Variants of a minibinder against a DUF2384 domain-containing protein

The target was a DUF2384 domain-containing protein from Pseudomonadota. Its sequence, which may represent a single domain, was: MTQDNVMAQDDRRQQVLTKAVFRAAEILGLTQAALAKVIGISAASVSRMRAGDYQLDPNGKEWELSALLVRLYRGLDAIMAGDETALRAWMRNPNSDLHKPPVELIANVTGLTQTLAYVDAYRARV

The binding site was a largely helical surface, with a hydrophobic patch bordered by mostly basic side chains. An 84-residue minibinder met it mainly through its first two helices and the loop between them. The starting sequence was: MSKEKLENLVQFVKDVFEFAEEEGVDDELAKIVIKDLLGDPNFPESVKDFKNISDEDLEKVFKAGKKLLNGEDLDEIVEEVLNQ

The predicted pose of the binder on its target:
């Protein structure tokens, strides 16, 4: 394995997660400002992400938070069977079990992990 | 479509699906990401020629990438795609 091969593979992983989190946020109906808060980067960085001029730092908290958001999207998409209208409604409407709209909860790491745990537990129910 | 360029594309698609499994990105989101990356001007030159690939041809490549991820032989996969 050469140094060039290692660097190309890391660059590809960064490109993939960066695109995945931005697209997941769009499907969930998050504003760019909301995405910035969820993954802990500036609104300017999210604007650069949209333009293809920013990649997530794999050693930063933004990487971990982005992976959590993508996993939240995956869990919701499985529950809603790909119904984007249902996904967006779920994100915006108050949730009786979470006591707030999920879009408000995910703005910090505590709420993001609570929301993800809720979705994971919901998927485990029969 | 040259064999070498198609091999590069199938390898790229396989790498995205592999990373998607590792990070919990579902297949449908991974397909969207692949399409976005093919249209990204900063994307690696080795697959750049495919930014305007048809949806029909891209679906063949998605299936090919999955076969490669499952351990099938790249040369056989690419020959199969070229003969469709």
């Amino acid at each position: 394995m050469t140094q060039d091969n290692v660097m190309a593979q890391d660059d590809r992983r960064q490109q993939v997660l960066t695109k995945a989190v931005f697209r997941a946020a769009e499907i969930l109906g998050l504003t760019q400002a909301a995405l910035a808060k969820v993954i802990g980067i500036s609104a300017a960085s999210v604007s650069r992400m949209r333009a293809g001029d920013y990649q997530l730092d794999p050693n930063g908290k933004e990487w971990e938070l982005s992976a959590l958001l993508v996993r939240l999207y995956r869990g919701l998409d499985a529950i809603m069977a790909g119904d984007e209208t249902a996904l967006r409604a779920w994100m915006r409407n108050p949730n009786s079990d979470l006591h707030k709209p999920p879009v408000e909860l995910i703005a910090n790491v505590t709420g993001l992990t609570q929301t993800l745990a809720y979705v994971d537990a919901y998927r485990a129910r029969v | 479509m040259s064999k070498e360029k198609l091999e590069n594309l199938v390898q790229f698609v396989k790498d995205v699906f592999e990373f998607a499994e590792e990070e919990g990105v579902d297949d449908e989101l991974a397909k969207i990401v692949i399409k976005d990356l093919l249209g990204d001007p900063n994307f690696p030159e080795s697959v750049k020629d495919f930014k305007n690939i048809s949806d029909e041809d891209l679906e063949k490549v998605f299936k090919a990438g999955k076969k490669l991820l499952n351990g099938e032989d790249l040369d056989e996969i690419v020959e199969e795609v070229l003969n469709q």

All structures and shifts in binding were computed from predicted interfaces, and none was measured. Each candidate was made by mutating the incumbent, the best binder so far, and was compared with it.

The first candidate carried D15T, V25A, L29Y and D36K. Binder Asp15 and Asp36 formed salt bridges with target Arg12 and Arg23, respectively, while Val25 lay against target Ala20 and Val70, and Leu29 against target Ala20 and Tyr73. Predicted affinity decreased sharply. The variant could not be placed reliably, perhaps because charge pairing and hydrophobic fit were disturbed together.

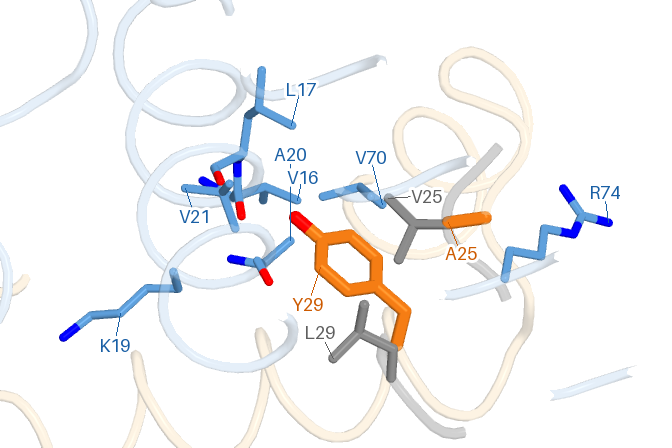
L29Y and V25A are overlaid on the earlier pose near target Ala20 and Val70, with old side chains gray, new ones orange and target residues blue. In every panel, a dashed line is a polar contact in that particular model; a bond that most other predictions lack is treated as absent in the text.

The next combined V16I, E22D, L29M and P44I. Binder Val16 touched target Val16, Leu29 sat on the hydrophobic patch, Pro44 grazed target Arg12, and Glu22 had no steady partner. Predicted affinity was lower, and no dependable binding geometry emerged to explain why.

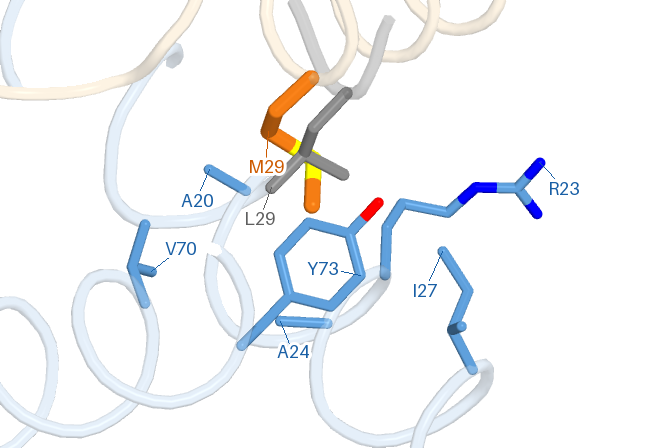
L29M is shown beside target Ala20, Arg23 and Tyr73.

F12Y, D26F, V33E and D36W were tried together. Binder Phe12 rested on target Arg12, Asp26 on target Arg74, and Val33 on target Val16, Lys19 and Ala20, while Asp36 paired with target Arg23. The set was predicted to diminish binding greatly. The pose was uncertain, but putting a carboxylate on a hydrophobic surface and removing a salt bridge were plausible costs.

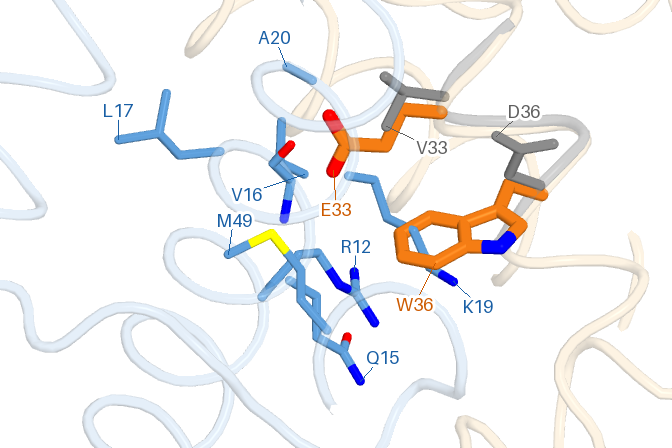
V33E and D36W are overlaid on the earlier pose near target Val16, Lys19 and Ala20.

The single mutation D26S changed a binder loop aspartate that lay against target Arg74 and close to target Asp77. Predicted affinity increased greatly, and this candidate became the incumbent. Ser26 kept the arginine contact, although binder Phe12 lost its packing on target Arg12. The likely benefit was relief of repulsion between the two aspartates: an acid beside an arginine can still be unfavorable when another acid is near.

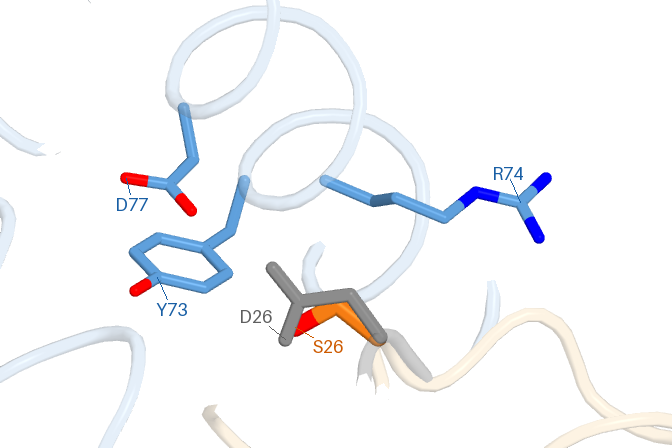
D26S is shown with target Tyr73, Arg74 and Asp77.

G24M and I32V followed. The backbone of binder Gly24, in the loop, hydrogen-bonded to target Arg74, and Ile32 in the second helix leaned on target Arg23. Predicted affinity was much lower. Both interactions survived, and Met24 added packing against target Arg71 and Arg74, so the contacts did not explain the loss. The loop may have needed backbone angles that glycine adopts most easily.

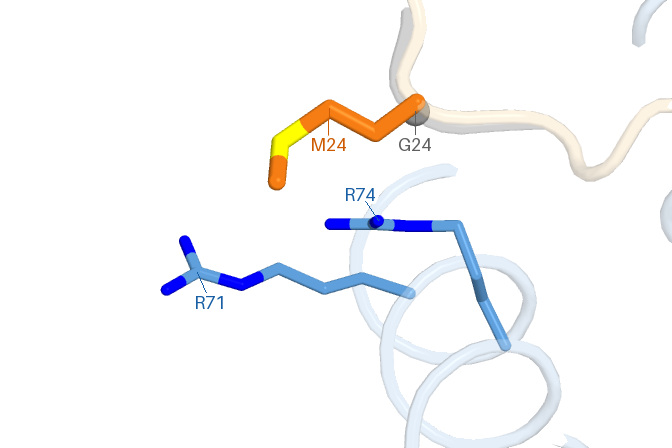
G24M appears next to target Arg71 and Arg74.

Another pair, V16S and E28K, altered binder Val16, which touched target Val16, and binder Glu28, which had no steady contact. It was predicted to boost binding, and both mutations were carried forward. Lys28, in the second helix, formed a salt bridge with target Asp77, whereas Ser16 only brushed the target. Binder Phe12 regained target Arg12, and Phe19 reached target Gln9. The new charge pair was a plausible cause, though it was not tested alone.

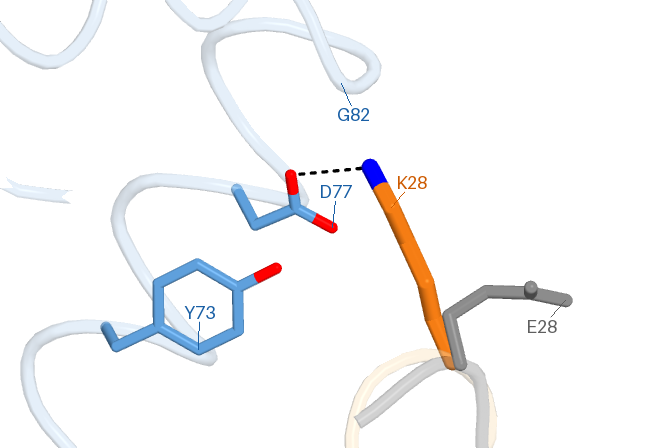
E28K is shown with target Tyr73, Asp77 and Gly82.

The next candidate carried D15E, F17I, E23D and F43I. In the incumbent, Asp15 only grazed target Arg12, Phe17 had no steady partner, and Phe43 touched target Gln15. Binder Glu23 paired with target Arg13 and hydrogen-bonded to target Trp63. Predicted affinity increased, and all four mutations passed into the incumbent. Glu15 hydrogen-bonded to target Gln9 and bridged to target Arg12. Asp23 kept its salt bridge and packed against target Leu17 and Trp63 without the hydrogen bond, while neither isoleucine made steady contact. The first helix may have fitted better, but no single mutation could be credited.

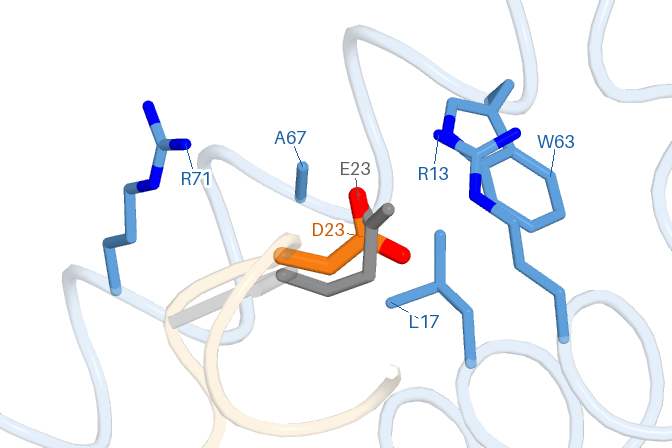
E23D is shown among target Arg13, Leu17 and Trp63.

F12E, D23Y, V25I and D36Q came next. Binder Phe12 met target Arg12 through packing and a backbone hydrogen bond, Val25 sat on the hydrophobic patch, and Asp23 and Asp36 paired with target Arg13 and Arg23. Predicted affinity decreased steeply. Glu12 gained a salt bridge to target Arg12 and Ile25 packed as valine had, but Tyr23 and Gln36 lost their bridges. The new charge pair apparently could not replace those removed.

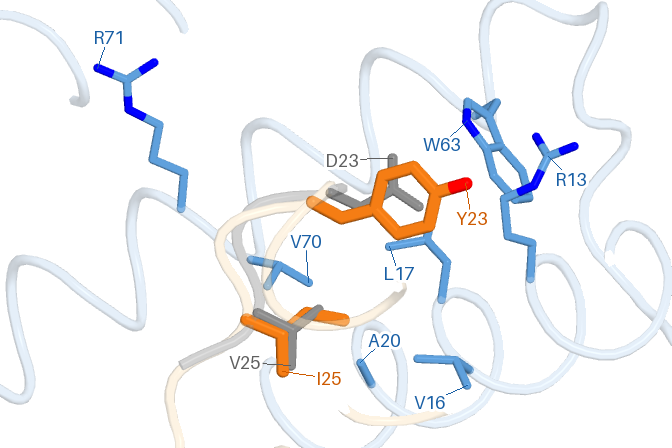
D23Y and V25I appear with target Arg13, Ala20, Trp63 and Val70.

F12W and L29W put tryptophans in place of binder Phe12, on target Arg12, and Leu29, on target Ala20 and Tyr73. The pair was predicted to diminish binding substantially. Trp12 preserved the existing contacts. Trp29 extended to target Arg23, Ala24 and Ile27, but binder Val25 lost its hold on target Ala20 and Val70, suggesting that the large ring crowded its neighbor off the patch.

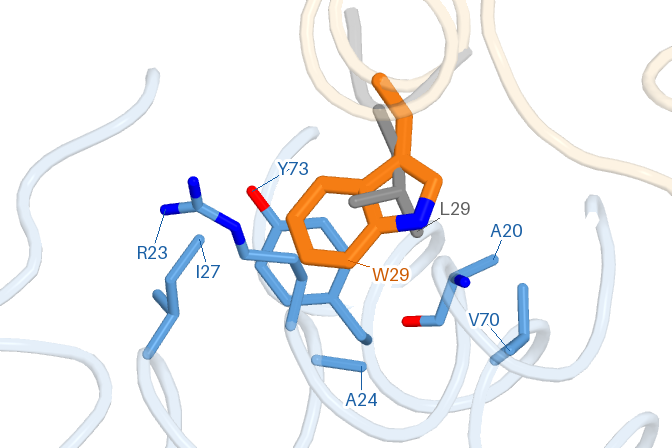
L29W is shown against target Ala20, Arg23, Ala24, Ile27 and Tyr73.

S16A removed the hydroxyl from binder Ser16, which lightly touched target Arg12 and Val16. Predicted affinity was essentially unchanged, and serine stayed. Ala16 merely skimmed target Val16, so the hydroxyl seemed to contribute little.

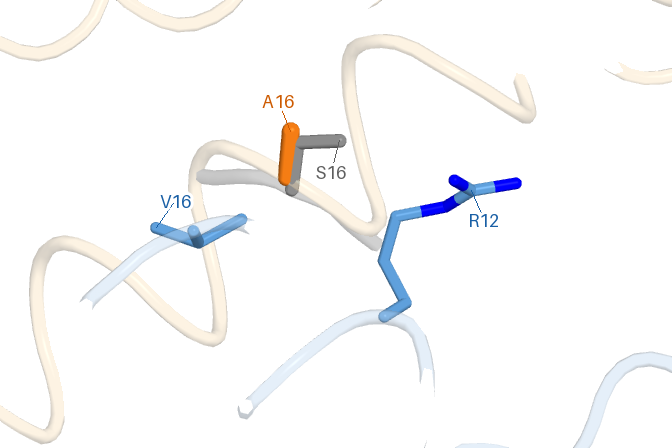
S16A appears opposite target Arg12 and Val16.

S16V and V25I changed the same serine along with binder Val25, which lay on target Ala20 and Val70. Predicted affinity held about level, and the incumbent stood. Binder Val16 again packed against target Val16, and Ile25 additionally reached target Val16 and Leu17. Slightly larger branched side chains evidently fitted, but more contact brought no clear advantage.

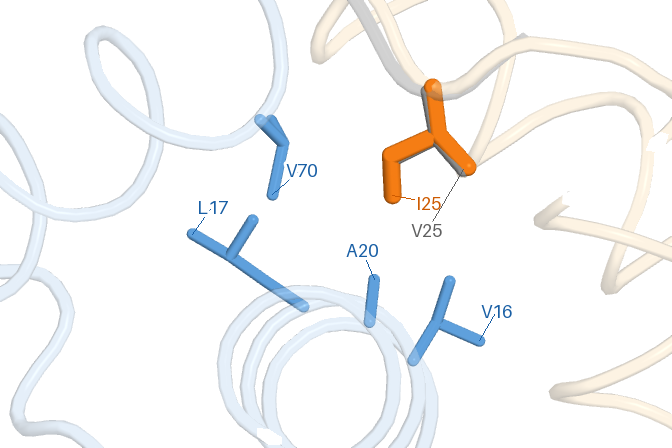
V25I is shown with target Val16, Leu17, Ala20 and Val70.

E15D, E22S, D23N and K28M all involved salt-bridging residues. Binder Glu15 paired with target Arg12, Glu22 and Asp23 with target Arg13, and Lys28 with target Asp77. Predicted affinity was far lower. All these bridges disappeared, although Asn23 touched target Leu17 and Met28 touched target Tyr73. Such packing was probably a poor substitute for complementary charge.

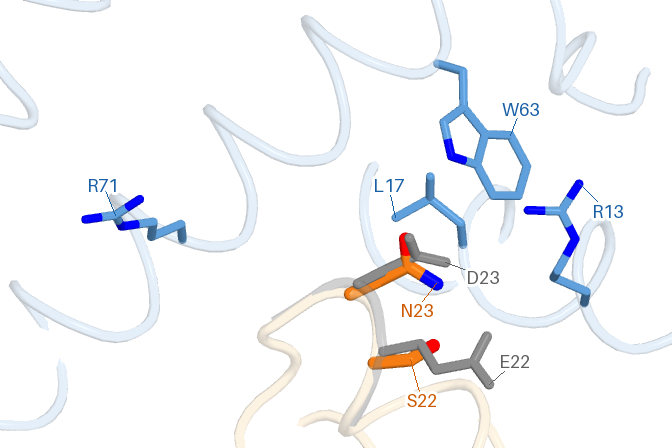
D23N and E22S are shown near target Arg13, Leu17 and Trp63.

In the binder's first helix, F12Y and F19L changed Phe12, on target Arg12, and Phe19, which spanned target Arg12, Arg13 and Val16. There was little change in predicted affinity, and neither mutation was kept. Tyr12 behaved like phenylalanine, while Leu19 exchanged target Val16 for Gln9 and retained both arginines. An aromatic ring at position 19 thus seemed dispensable in this setting.

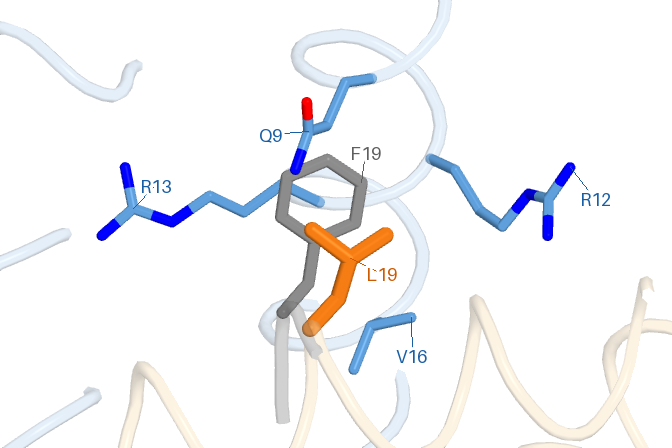
F19L appears among target Gln9, Arg12, Arg13 and Val16.

D23M and G24V lay where that helix joined the loop. Binder Asp23 paired with target Arg13 beside target Leu17 and Trp63, and Gly24 hydrogen-bonded to target Arg74. Predicted affinity decreased. Both new side chains packed against the target, but the salt bridge and backbone hydrogen bond were gone. Either loss, or a stiffer loop, could have been responsible.

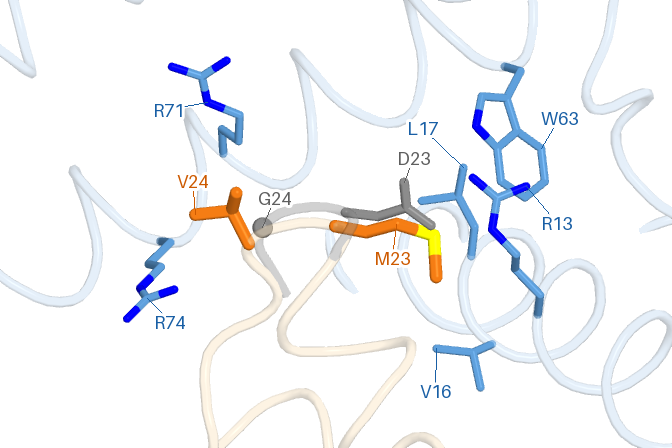
D23M and G24V are shown with target Arg13, Leu17, Trp63 and Arg74.

Another candidate combined S16G, G24E, V25D and L29F. Binder Ser16 made only glancing contact, Gly24 bonded to target Arg74, and Val25 and Leu29 covered the patch around target Ala20. It was predicted to diminish binding markedly. The binder shifted, leaving Glu24 and Asp25 without steady partners, while Phe29 spread toward target Ala24 and Ile27. Target Arg74 now engaged binder Ala20 and Glu22 instead of the loop. Added charge in the loop and bulk beside it may have unseated this segment.

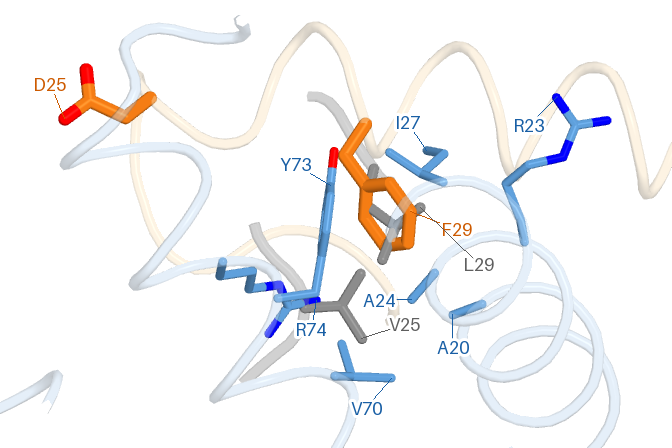
L29F and V25D appear near target Ala20, Ile27, Val70 and Tyr73.

V25W, K28W, D36W and D40E were then applied. Binder Val25 occupied the patch, and Lys28, Asp36 and Asp40 bridged to target Asp77, Arg23 and Lys19, respectively. A large decrease in predicted affinity followed. No trustworthy complex was obtained, though the tryptophans could not have kept the charge pairs they replaced and may have been too bulky.

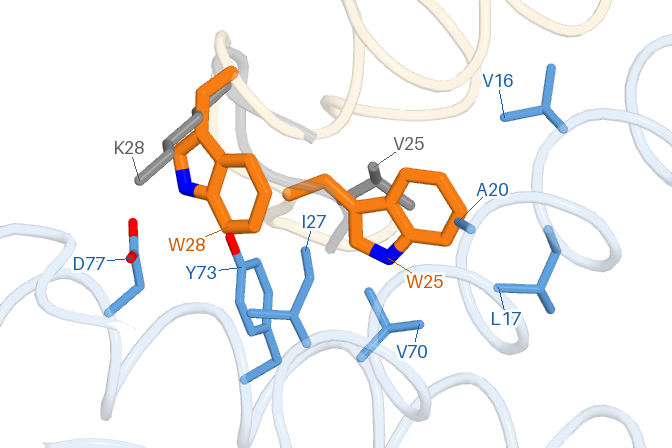
V25W and K28W are overlaid on the earlier pose near target Ala20, Val70, Tyr73 and Asp77.

The next set was F19L, I32E, P44D and I53L. Binder Phe19 lay across target Arg12, Arg13 and Val16, Ile32 rested on target Arg23, Pro44 grazed target Arg12, and Ile53 had no steady contact. Predicted affinity was lower. Leu19 lost target Val16, while Glu32 gained a salt bridge to target Arg23. Because F19L had been tolerated alongside F12Y, the contacts offered no clear explanation.

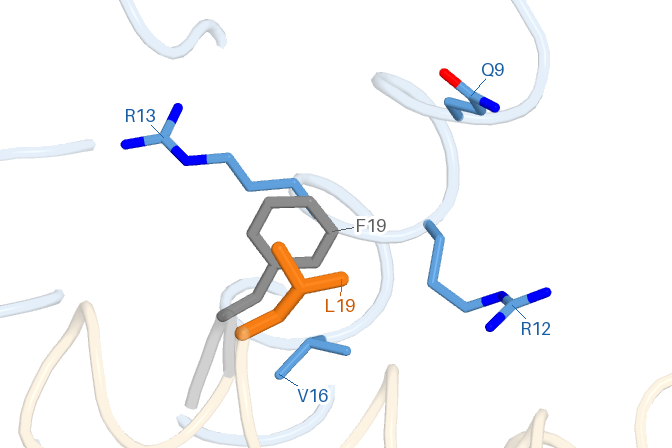
F19L is shown beside target Gln9, Arg12, Arg13 and Val16.

E15D alone shortened binder Glu15, the partner of target Gln9 and Arg12. Predicted affinity stayed about the same, and glutamate was retained. Asp15 lost both interactions and lay near the like charge of target Asp4. Those bonds therefore seemed to matter little, which pointed to the accompanying mutations in the earlier candidates that exchanged these two acids.

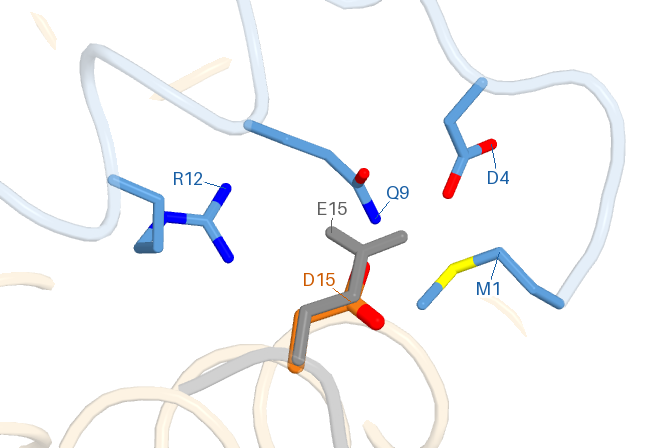
E15D appears with target Asp4, Gln9 and Arg12.

F12Y and S16V changed binder Phe12, on target Arg12, and Ser16, in faint contact with target Arg12 and Val16. Predicted affinity was similar to that of the incumbent, which remained. Tyr12 kept the packing without the backbone hydrogen bond, and binder Val16 settled against target Val16. Both positions appeared to tolerate modest substitutions.

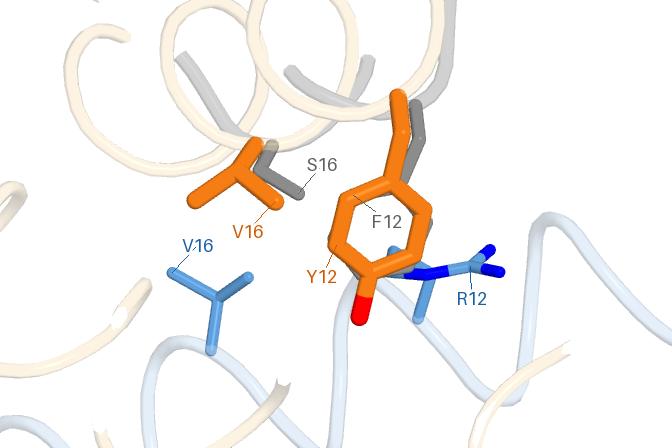
F12Y and S16V are shown facing target Arg12 and Val16.

The best design overall carried D15E, V16S, F17I, E23D, D26S, E28K and F43I. Its predicted affinity was far higher than that of the starting design, and its interface was modelled with confidence. Its sequence was: MSKEKLENLVQFVKESIEFAEEDGVSDKLAKIVIKDLLGDPNIPESVKDFKNISDEDLEKVFKAGKKLLNGEDLDEIVEEVLNQ

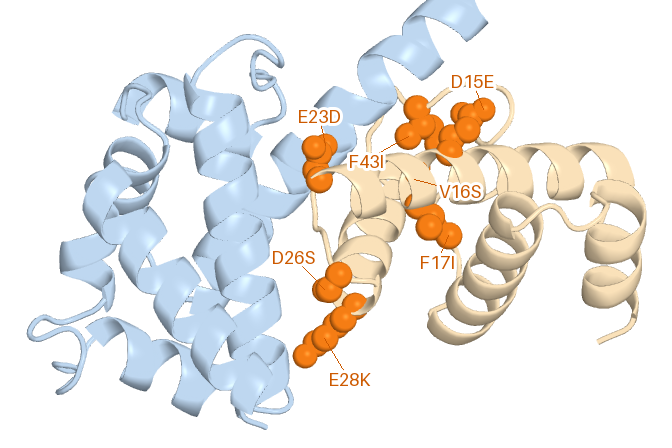
The whole final complex is shown with the target pale blue, the binder pale orange and the side chains that differ from the start as orange spheres.

Taken together, the predictions favored a hydrophobic center of moderately sized side chains. Binder Val25, Leu29 and Val33 surrounded target Ala20, supported by Ile32 on target Arg23, Leu37 on target Gln15 and Lys19, and Phe19 on target Arg12, Arg13 and Val16. Isoleucine could be accommodated at position 25, and leucine at 19 in one setting. The binder loop fared best with glycine at 24 and a small, neutral serine at 26, both against target Arg74, and D26S was the only large predicted gain traced to a single mutation.

Around that center, the predictions favored complementary charges: binder acids at 22 and 23 facing target Arg13, at 36 facing target Arg23 and at 40 facing target Lys19, with lysine at 28 facing target Asp77. Binder positions 12, 15 and 16 were more permissive. The predictions argued against an acid at 26 and, less directly because the mutations came in groups, against replacing Gly24, putting charge or a large ring at 25, putting an aromatic residue at 29, or neutralizing 23, 28 or 36. Extra contact alone was an unreliable guide to higher predicted affinity.